User: What is the target, and where does the antibody sit on it?

Model: It is a DUF167 domain-containing protein from the Patescibacteria group. The modelled site spans a helix, neighboring strands and loops. All structures and binding outcomes here are computed, not measured.

User: Here are the sequences, each chain numbered sequentially.

Target: MEQTTYIHVRVSTKGRSESIEKKKDTYYITVKEKPERGAANKRVREILAQTLHGNPKEFRLVKGGTSPSKTYLFTNHSHHEN

Starting Fv: VH: DVQLQESGPSLVKPSQTLSLTCSVTGDSISSKLWSWIRKFPGNRLEYMGYVLSRGVKGYNPSLKSRISITRDTSKNQYYLDLNSVTTEDTATYYCANLSRDYWGQGTLVTVSA VL: DIVLTQSPATLSVTPGNSVSLSCRASQSEFIRYHWYQQKSHESPRLLIKATSQLASGIPSRFSGSGSGTDFTLSINSVETEDFGMYFCQQVELFLVTFGGGTKLEIK

Here is the predicted structure of the unmutated complex.
């Protein structure tokens, strides 16, 4: 059984530069991508994976597909890499 | 093989800016997260911050007003600037990619009048 | 801010005996914990990643465990090459935090 955790994100699009900041229990992420849902979601997953030394596949969008307020399910695989 | 090498002055006067370069060979810096870490006398480690692609970077809050980490992908280098140093900034400075466990040798920087 | 408290600060051990080093986080909503070893005049070296995964090339006498905010590095049958500093590290988005370290020294 993998450990799982919900990650709450607020996304801003069309930024001049990218950023990520945590306030309380929410991560505020700015991406350069347009508000087209698929592009921004992909970039958010990449940023999350890089900052946690993981893989984008470990972060699955489970809520807020069309909303700036999103929830990702993170699955922590303690027994394997690659 | 991937190698990281810190370079810069070993002595900096108080109130000046400490500037270091990390040169990376054997891998491209363009898509990975690159960090600066320092070790104080007494063996305490402090994570200083990182730089990533597309403007993403992050700094230890205790340093946020004084620190800048930048990169130059054409030279495959990234940089540390720490402003307004004091003797408390005397430390061995490491560049690193923590996810791959790549570390430079470390460079001792002494802040002294 | 997240604080990692390591205990004890110094641990004296006779080679052949087993030890456990403690790391406690002040809070965490998302946990990846790593353990690093640093010997004199060397760069830090990853021992354990993701709480319990042995890093490449690390002897099986090292193991990691823990949950919540309490994490442990165990060394079964300490060898003379194991003496040095041990640091826990927490990785949470934007913040990488090291503990204050535990010095493992010969008794």
């Amino acid at each position: 059984m993998e450990q799982t955790t919900y990650i709450h994100v607020r996304v801003s699009t069309k930024g001049r530069s990218e950023s990520i900041e945590k306030k309380k229990d929410t991560y505020y992420i700015t991406v350069k991508e347009k508000p087209e849902r698929g592009a921004a979601n992909k970039r958010v997953r990449e940023i999350l994976a890089q900052t946690l030394h993981g893989n984008p596949k470990e972060f699955r969008l489970v809520k807020g597909g069309t909303s700036p307020s999103k929830t990702y399910l993170f699955t922590n695989h303690s027994h394997h890499e690659n | 093989d991937v190698q990281l090498q810190e370079s810069g002055p070993s002595l900096v006067k108080p109130s000046q800016t400490l500037s270091l370069t990390c040169s990376v060979t054997g891998d491209s810096i363009s898509s990975k997260l690159w960090s600066w870490i320092r070790k104080f006398p007494g063996n305490r480690l402090e994570y200083m911050g990182y730089v990533l692609s597309r403007g993403v970077k992050g700094y230890n809050p205790s340093l946020k007003s004084r620190i800048s980490i930048t990169r130059d992908t054409s030279k495959n280098q990234y940089y540390l600037d720490l402003n307004s140093v004091t003797t408390e900034d005397t430390a061995t400075y490491y560049c690193a990619n923590l996810s791959r466990d790549y570390w430079g040798q470390g460079t001792l920087v002494t802040v002294s009048a | 801010d997240i604080v990692l408290t390591q205990s004890p600060a110094t641990l004296s051990v006779t080679p052949g005996n087993s030890v456990s080093l403690s790391c406690r986080a002040s809070q965490s909503e998302f946990i990846r914990y790593h353990w690093y070893q640093q010997k004199s005049h060397e760069s830090p070296r990853l021992l354990i990643k993701a709480t319990s995964q042995l890093a490449s090339g690390i002897p099986s006498r090292f193991s990691g465990s823990g949950s919540g905010t309490d994490f442990t590095l165990s060394i079964n049958s300490v060898e003379t090459e194991d003496f040095g500093m041990y640091f826990c590290q927490q990785v949470e988005l934007f913040l990488v935090t090291f503990g204050g370290g535990t010095k493992l020294e010969i008794k």

True or false: Y to K at VH position 50, with S to Y at VL position 52 and L to K at VL position 93, boosts affinity.

Model: False; predicted affinity goes down. VL L93 originally nestles among target I20, Y27, L48 and L52, while the other two positions only graze the target. Lysine at 93 might be repelled by target K22, but the variant has no reliable pose to check.

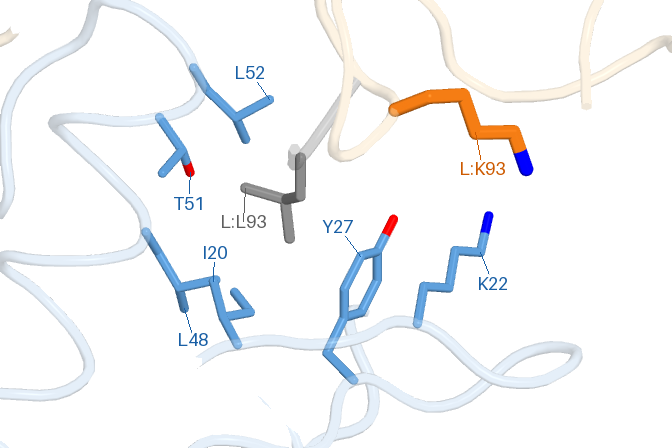
L to K at VL position 93 is overlaid on the earlier pose near target I20, K22, Y27 and L52, with the old side chain gray, the new orange and the target blue. These views use one predicted model apiece and draw its polar contacts as dashes; the description keeps to bonds found in a majority of the models.

User: What is the net effect of F to D at position 30, V to E at 91 and E to K at 92, all in VL?

Model: A predicted loss, with no dependable pose. Charges replace VL F30, against target T5 and F74, and VL V91, against target L52 and H53. VL E92's salt bridge to target K22 gives way to possible repulsion. Any of these could hurt.

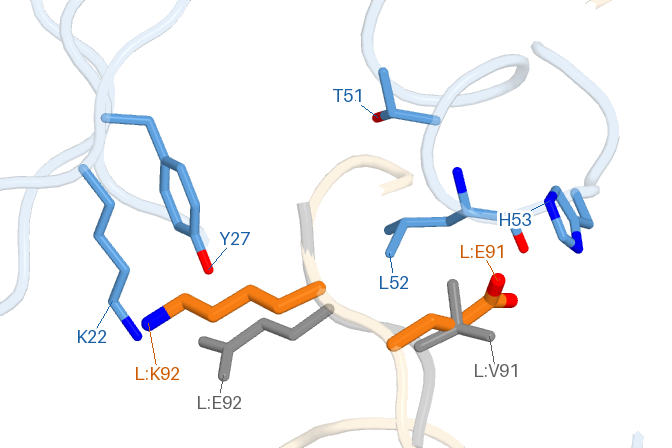
V to E at VL position 91 and E to K at 92 are overlaid on the earlier pose near target K22, Y27, L52 and H53.

User: Evaluate Y to R at VH position 50, with S to D at VL position 52 and L to D at VL position 93.

Model: Predicted affinity decreases. The leucine's hydrophobic contacts are given up, and a positive charge replaces VH Y50 beside target I20 and T51. With the docking uncertain, no single substitution can be blamed.

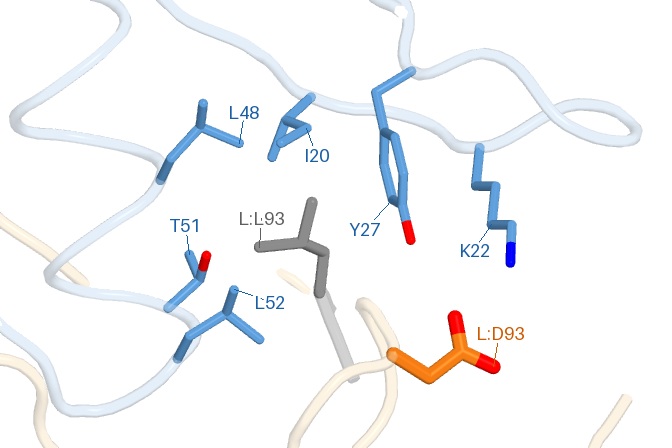
L to D at VL position 93 is overlaid on the earlier pose near target I20, K22, Y27 and L52.

User: What happens with V to A at VH position 56 and F to Y at VL position 30?

Model: Predicted affinity rises, making this the current lead. The alanine keeps target E18 but loses I47, and the tyrosine leaves target T5 and F74 to brush Q3. The gain may arise nearby, where VH L52 meets target I20 and VH S53 hydrogen-bonds to target Q50.

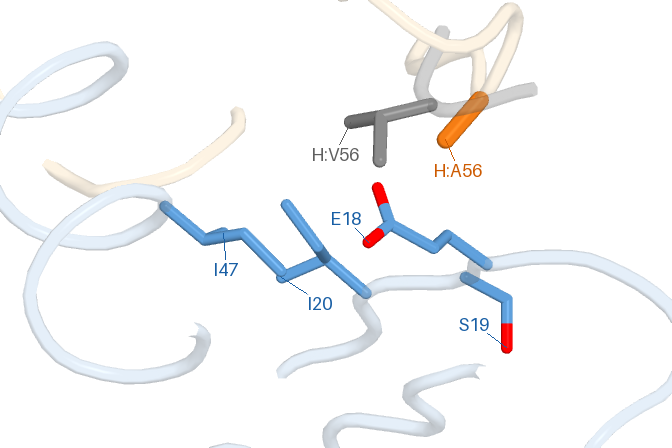
V to A at VH position 56 is shown with target E18, I20 and I47.

User: True or false: S to R at VH position 99, with V to I at VL position 91 and E to Q at VL position 92, improves binding.

Model: True in the predictions, and all three carry forward. Serine rests only against target H53; the longer arginine, in CDR-H3, also hydrogen-bonds to the backbone of target G54 and N82. The isoleucine touches target L52 and H53. Together these plausibly outweigh VL E92's lost salt bridge.

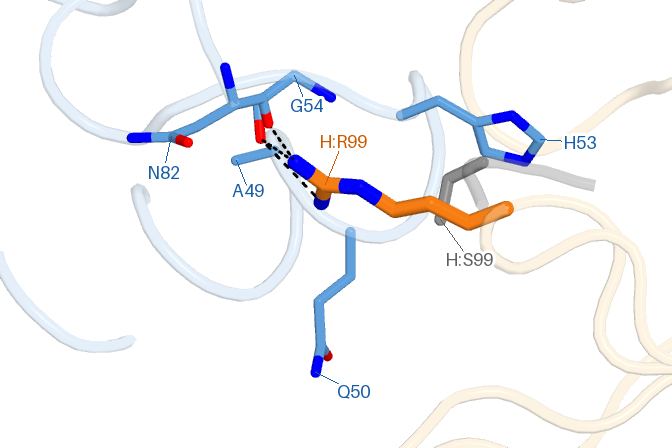
S to R at VH position 99 is shown with target H53, G54 and N82.

User: What is the net effect of S to W at position 31, G to V at 55 and R to H at 99, all in VH?

Model: A large predicted loss, without a trustworthy pose. Histidine probably cannot span the arginine's hydrogen bonds, and the added bulk at 31 and 55 may crowd target Q50 and E18, previously only skimmed.

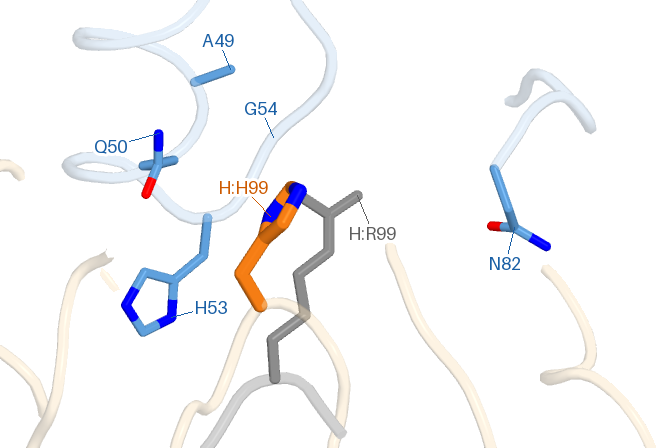
R to H at VH position 99 is shown with target H53, G54 and N82.

User: Evaluate A to S at VH position 56 and L to F at VH position 98, with I to P at VL position 91.

Model: Predicted affinity decreases sharply, and placement becomes uncertain. In the current lead, VH A56 lies along target E18 to I20, while VL I91 and, lightly, VH L98 flank target H53. Proline could distort CDR-L3, or phenylalanine could crowd that histidine.

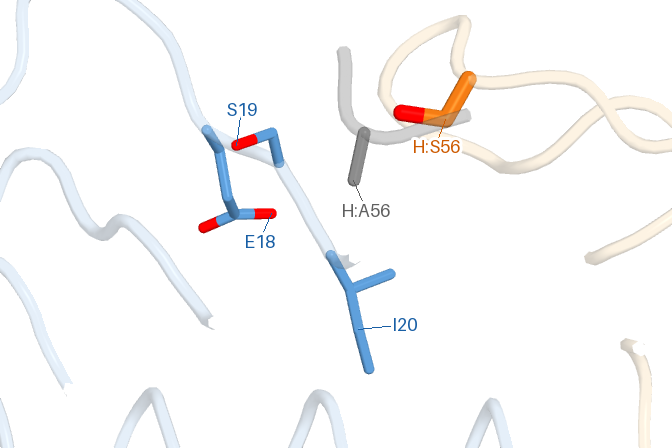
A to S at VH position 56 is shown with target E18, S19 and I20.

User: What happens with S to T at VH position 31 and Q to T at VL position 53?

Model: Predicted affinity holds about steady, so neither is kept. Neither threonine makes lasting contact, and the glutamine's hydrogen bond to the target S78 backbone disappears. A regained bond from VH S53 to target Q50 may compensate.

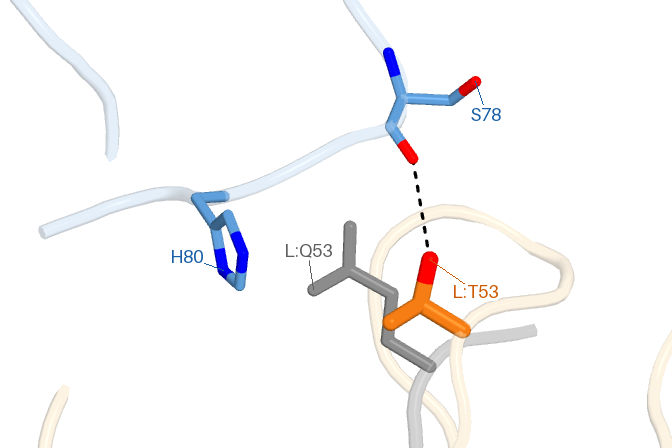
Q to T at VL position 53 is shown with target S78 and H80.

User: True or false: K to G at VH position 32, with Q to T at VL position 53, boosts affinity.

Model: True, predicted affinity goes up, and both enter the current lead. Glycine, like lysine, just brushes target Q50, and threonine again gives up the S78 bond. The benefit looks indirect, perhaps from glycine relaxing CDR-H1: VL Y30 now meets target T5, and VL H34 hydrogen-bonds to target H53.

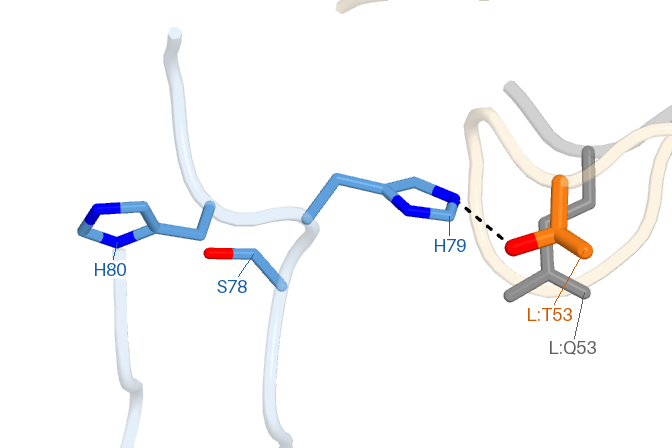
Q to T at VL position 53 is shown with target S78, H79 and H80.

User: What is the net effect of L to I at VH position 52 and S to N at VH position 53, with Y to F at VL position 30?

Model: A large predicted loss. The asparagine gains a hydrogen bond to target R43, but the isoleucine loses target Q50. Lacking a hydroxyl, the phenylalanine drops the bond to target Y27 and moves from T5 and F74 to I7. VH R54's backbone pairing with target E18 also goes. The damage may be cumulative.

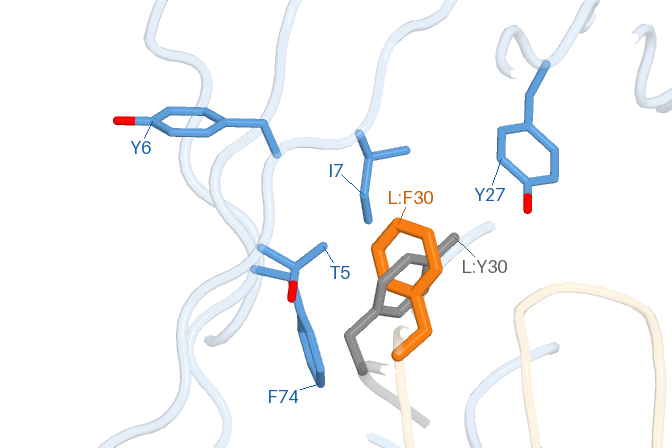
Y to F at VL position 30 is shown with target T5, I7, Y27 and F74.

User: Evaluate L to D at position 93 and L to P at position 95, both in VL.

Model: Predicted affinity increases, and both are kept. The pose shifts, and aspartate trades leucine's hydrophobic contacts for a salt bridge to target K22 and a hydrogen bond to target Y27. Position 95 stays out of steady contact, though proline may shape the loop. The same aspartate appeared in a losing candidate, so context evidently matters.

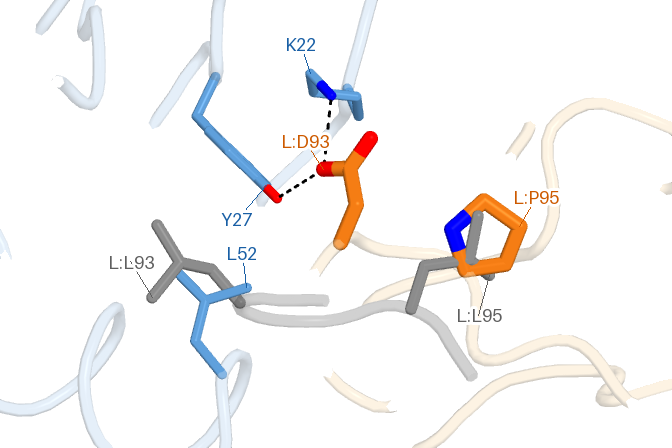
L to D at VL position 93 and L to P at 95 appear near target K22, Y27 and L52, with the old binder overlaid on the new pose.

User: What happens with L to Q at VH position 33?

Model: Predicted affinity rises, and this becomes the current lead. Leucine merely leans on target Q50, whereas glutamine's amide hydrogen-bonds to its backbone, a likely advantage at this helix end. VH K57 also gains backbone pairing with target E18.

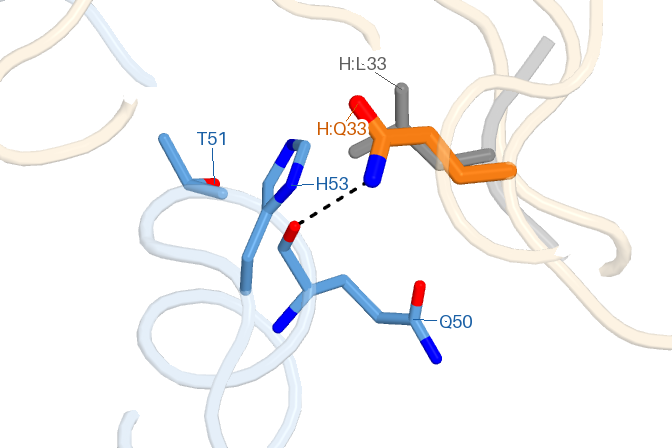
L to Q at VH position 33 is shown with target Q50, T51 and H53.

User: True or false: Y to V at VH position 50, with I to T at VL position 31 and Y to L at VL position 33, strengthens binding.

Model: True as modelled, and all three carry forward. VH Y50's contacts with target I20 and T51 vanish, and none of the new residues steadily touches the target. Removing bulk may let neighbors settle: VH Q33 reaches target H53, and VH S53 hydrogen-bonds to target R43.

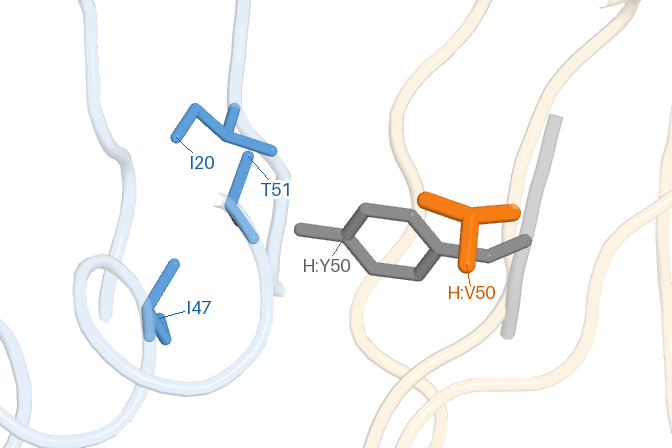
Y to V at VH position 50 is shown with target I20, I47 and T51.

User: What is the net effect of G to N at VH position 58 and I to Y at VL position 91?

Model: A net loss in predicted binding. Asparagine presses closer to target I20 than glycine does, and tyrosine keeps isoleucine's contact with target H53. However, VH Q33 loses that histidine and VH S53 loses target R43, suggesting that extra bulk displaces them.

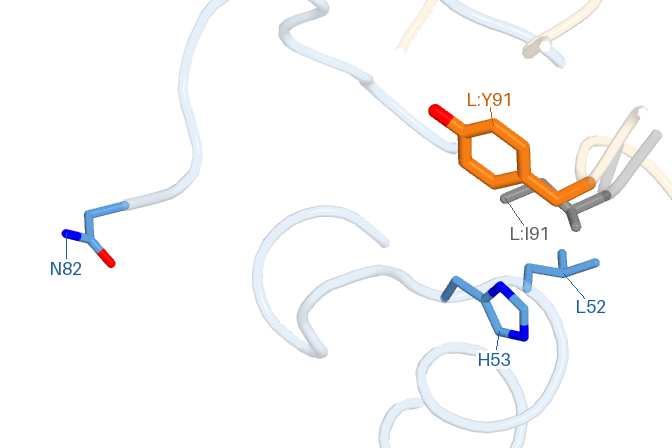
I to Y at VL position 91 is shown with target L52, H53 and N82.

User: Evaluate Y to V at position 30 and T to N at position 53, both in VL.

Model: There is no discernible predicted effect, so the current lead stands. Valine loses tyrosine's contact with target Q3, but VL T31 takes it over. Asparagine, like threonine, only skims the loop around target H79.

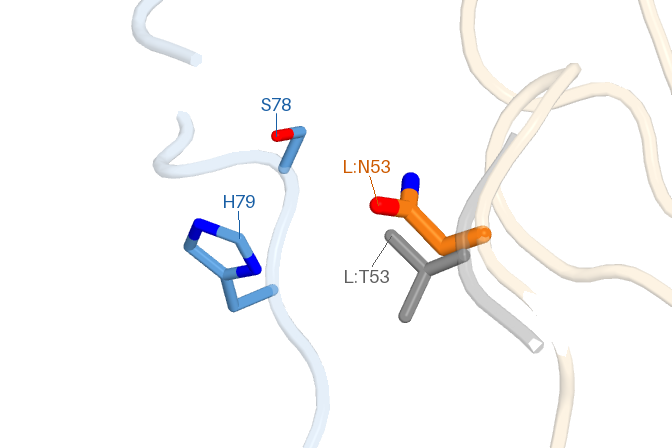
T to N at VL position 53 is shown with target S78 and H79.

User: Which design is best overall, and what does this target want?

Model: The candidate that introduces VH V50, VL T31 and VL L33 is best, with far stronger predicted binding than the start.

Final Fv: VH: DVQLQESGPSLVKPSQTLSLTCSVTGDSISSGQWSWIRKFPGNRLEYMGVVLSRGAKGYNPSLKSRISITRDTSKNQYYLDLNSVTTEDTATYYCANLRRDYWGQGTLVTVSA VL: DIVLTQSPATLSVTPGNSVSLSCRASQSEYTRLHWYQQKSHESPRLLIKATSTLASGIPSRFSGSGSGTDFTLSINSVETEDFGMYFCQQIQDFPVTFGGGTKLEIK

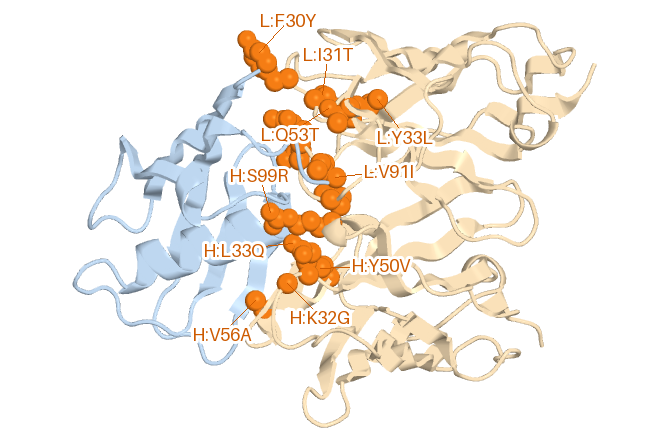
The whole final complex shows the target in pale blue, the binder in pale orange and the changed side chains as orange spheres.

The predictions favor hydrogen-bond donors facing the target backbone: glutamine at VH 33 for Q50, and a long arginine at VH 99 for G54, with a salt bridge to E81. Target H53 is flanked by both and by a modest aliphatic residue, VL I91.

In the final model, VH S53 bonds to target R43 and Q50, VH R54 pairs with target E18 and E33, and VH K57's backbone runs along the target's I20 strand. Acidic VL D93, accompanied by P95, suits target K22 and Y27, with aromatic VL F94 alongside. VL positions 30 and 53 look more tolerant at this stage.

The predictions favor small residues at VH 32, 50, 56 and 58. They discourage positive charge at VH 50 or near target K22, shortening VH R99, and charge, proline or an aromatic ring at VL 91, though each warning rests on grouped substitutions.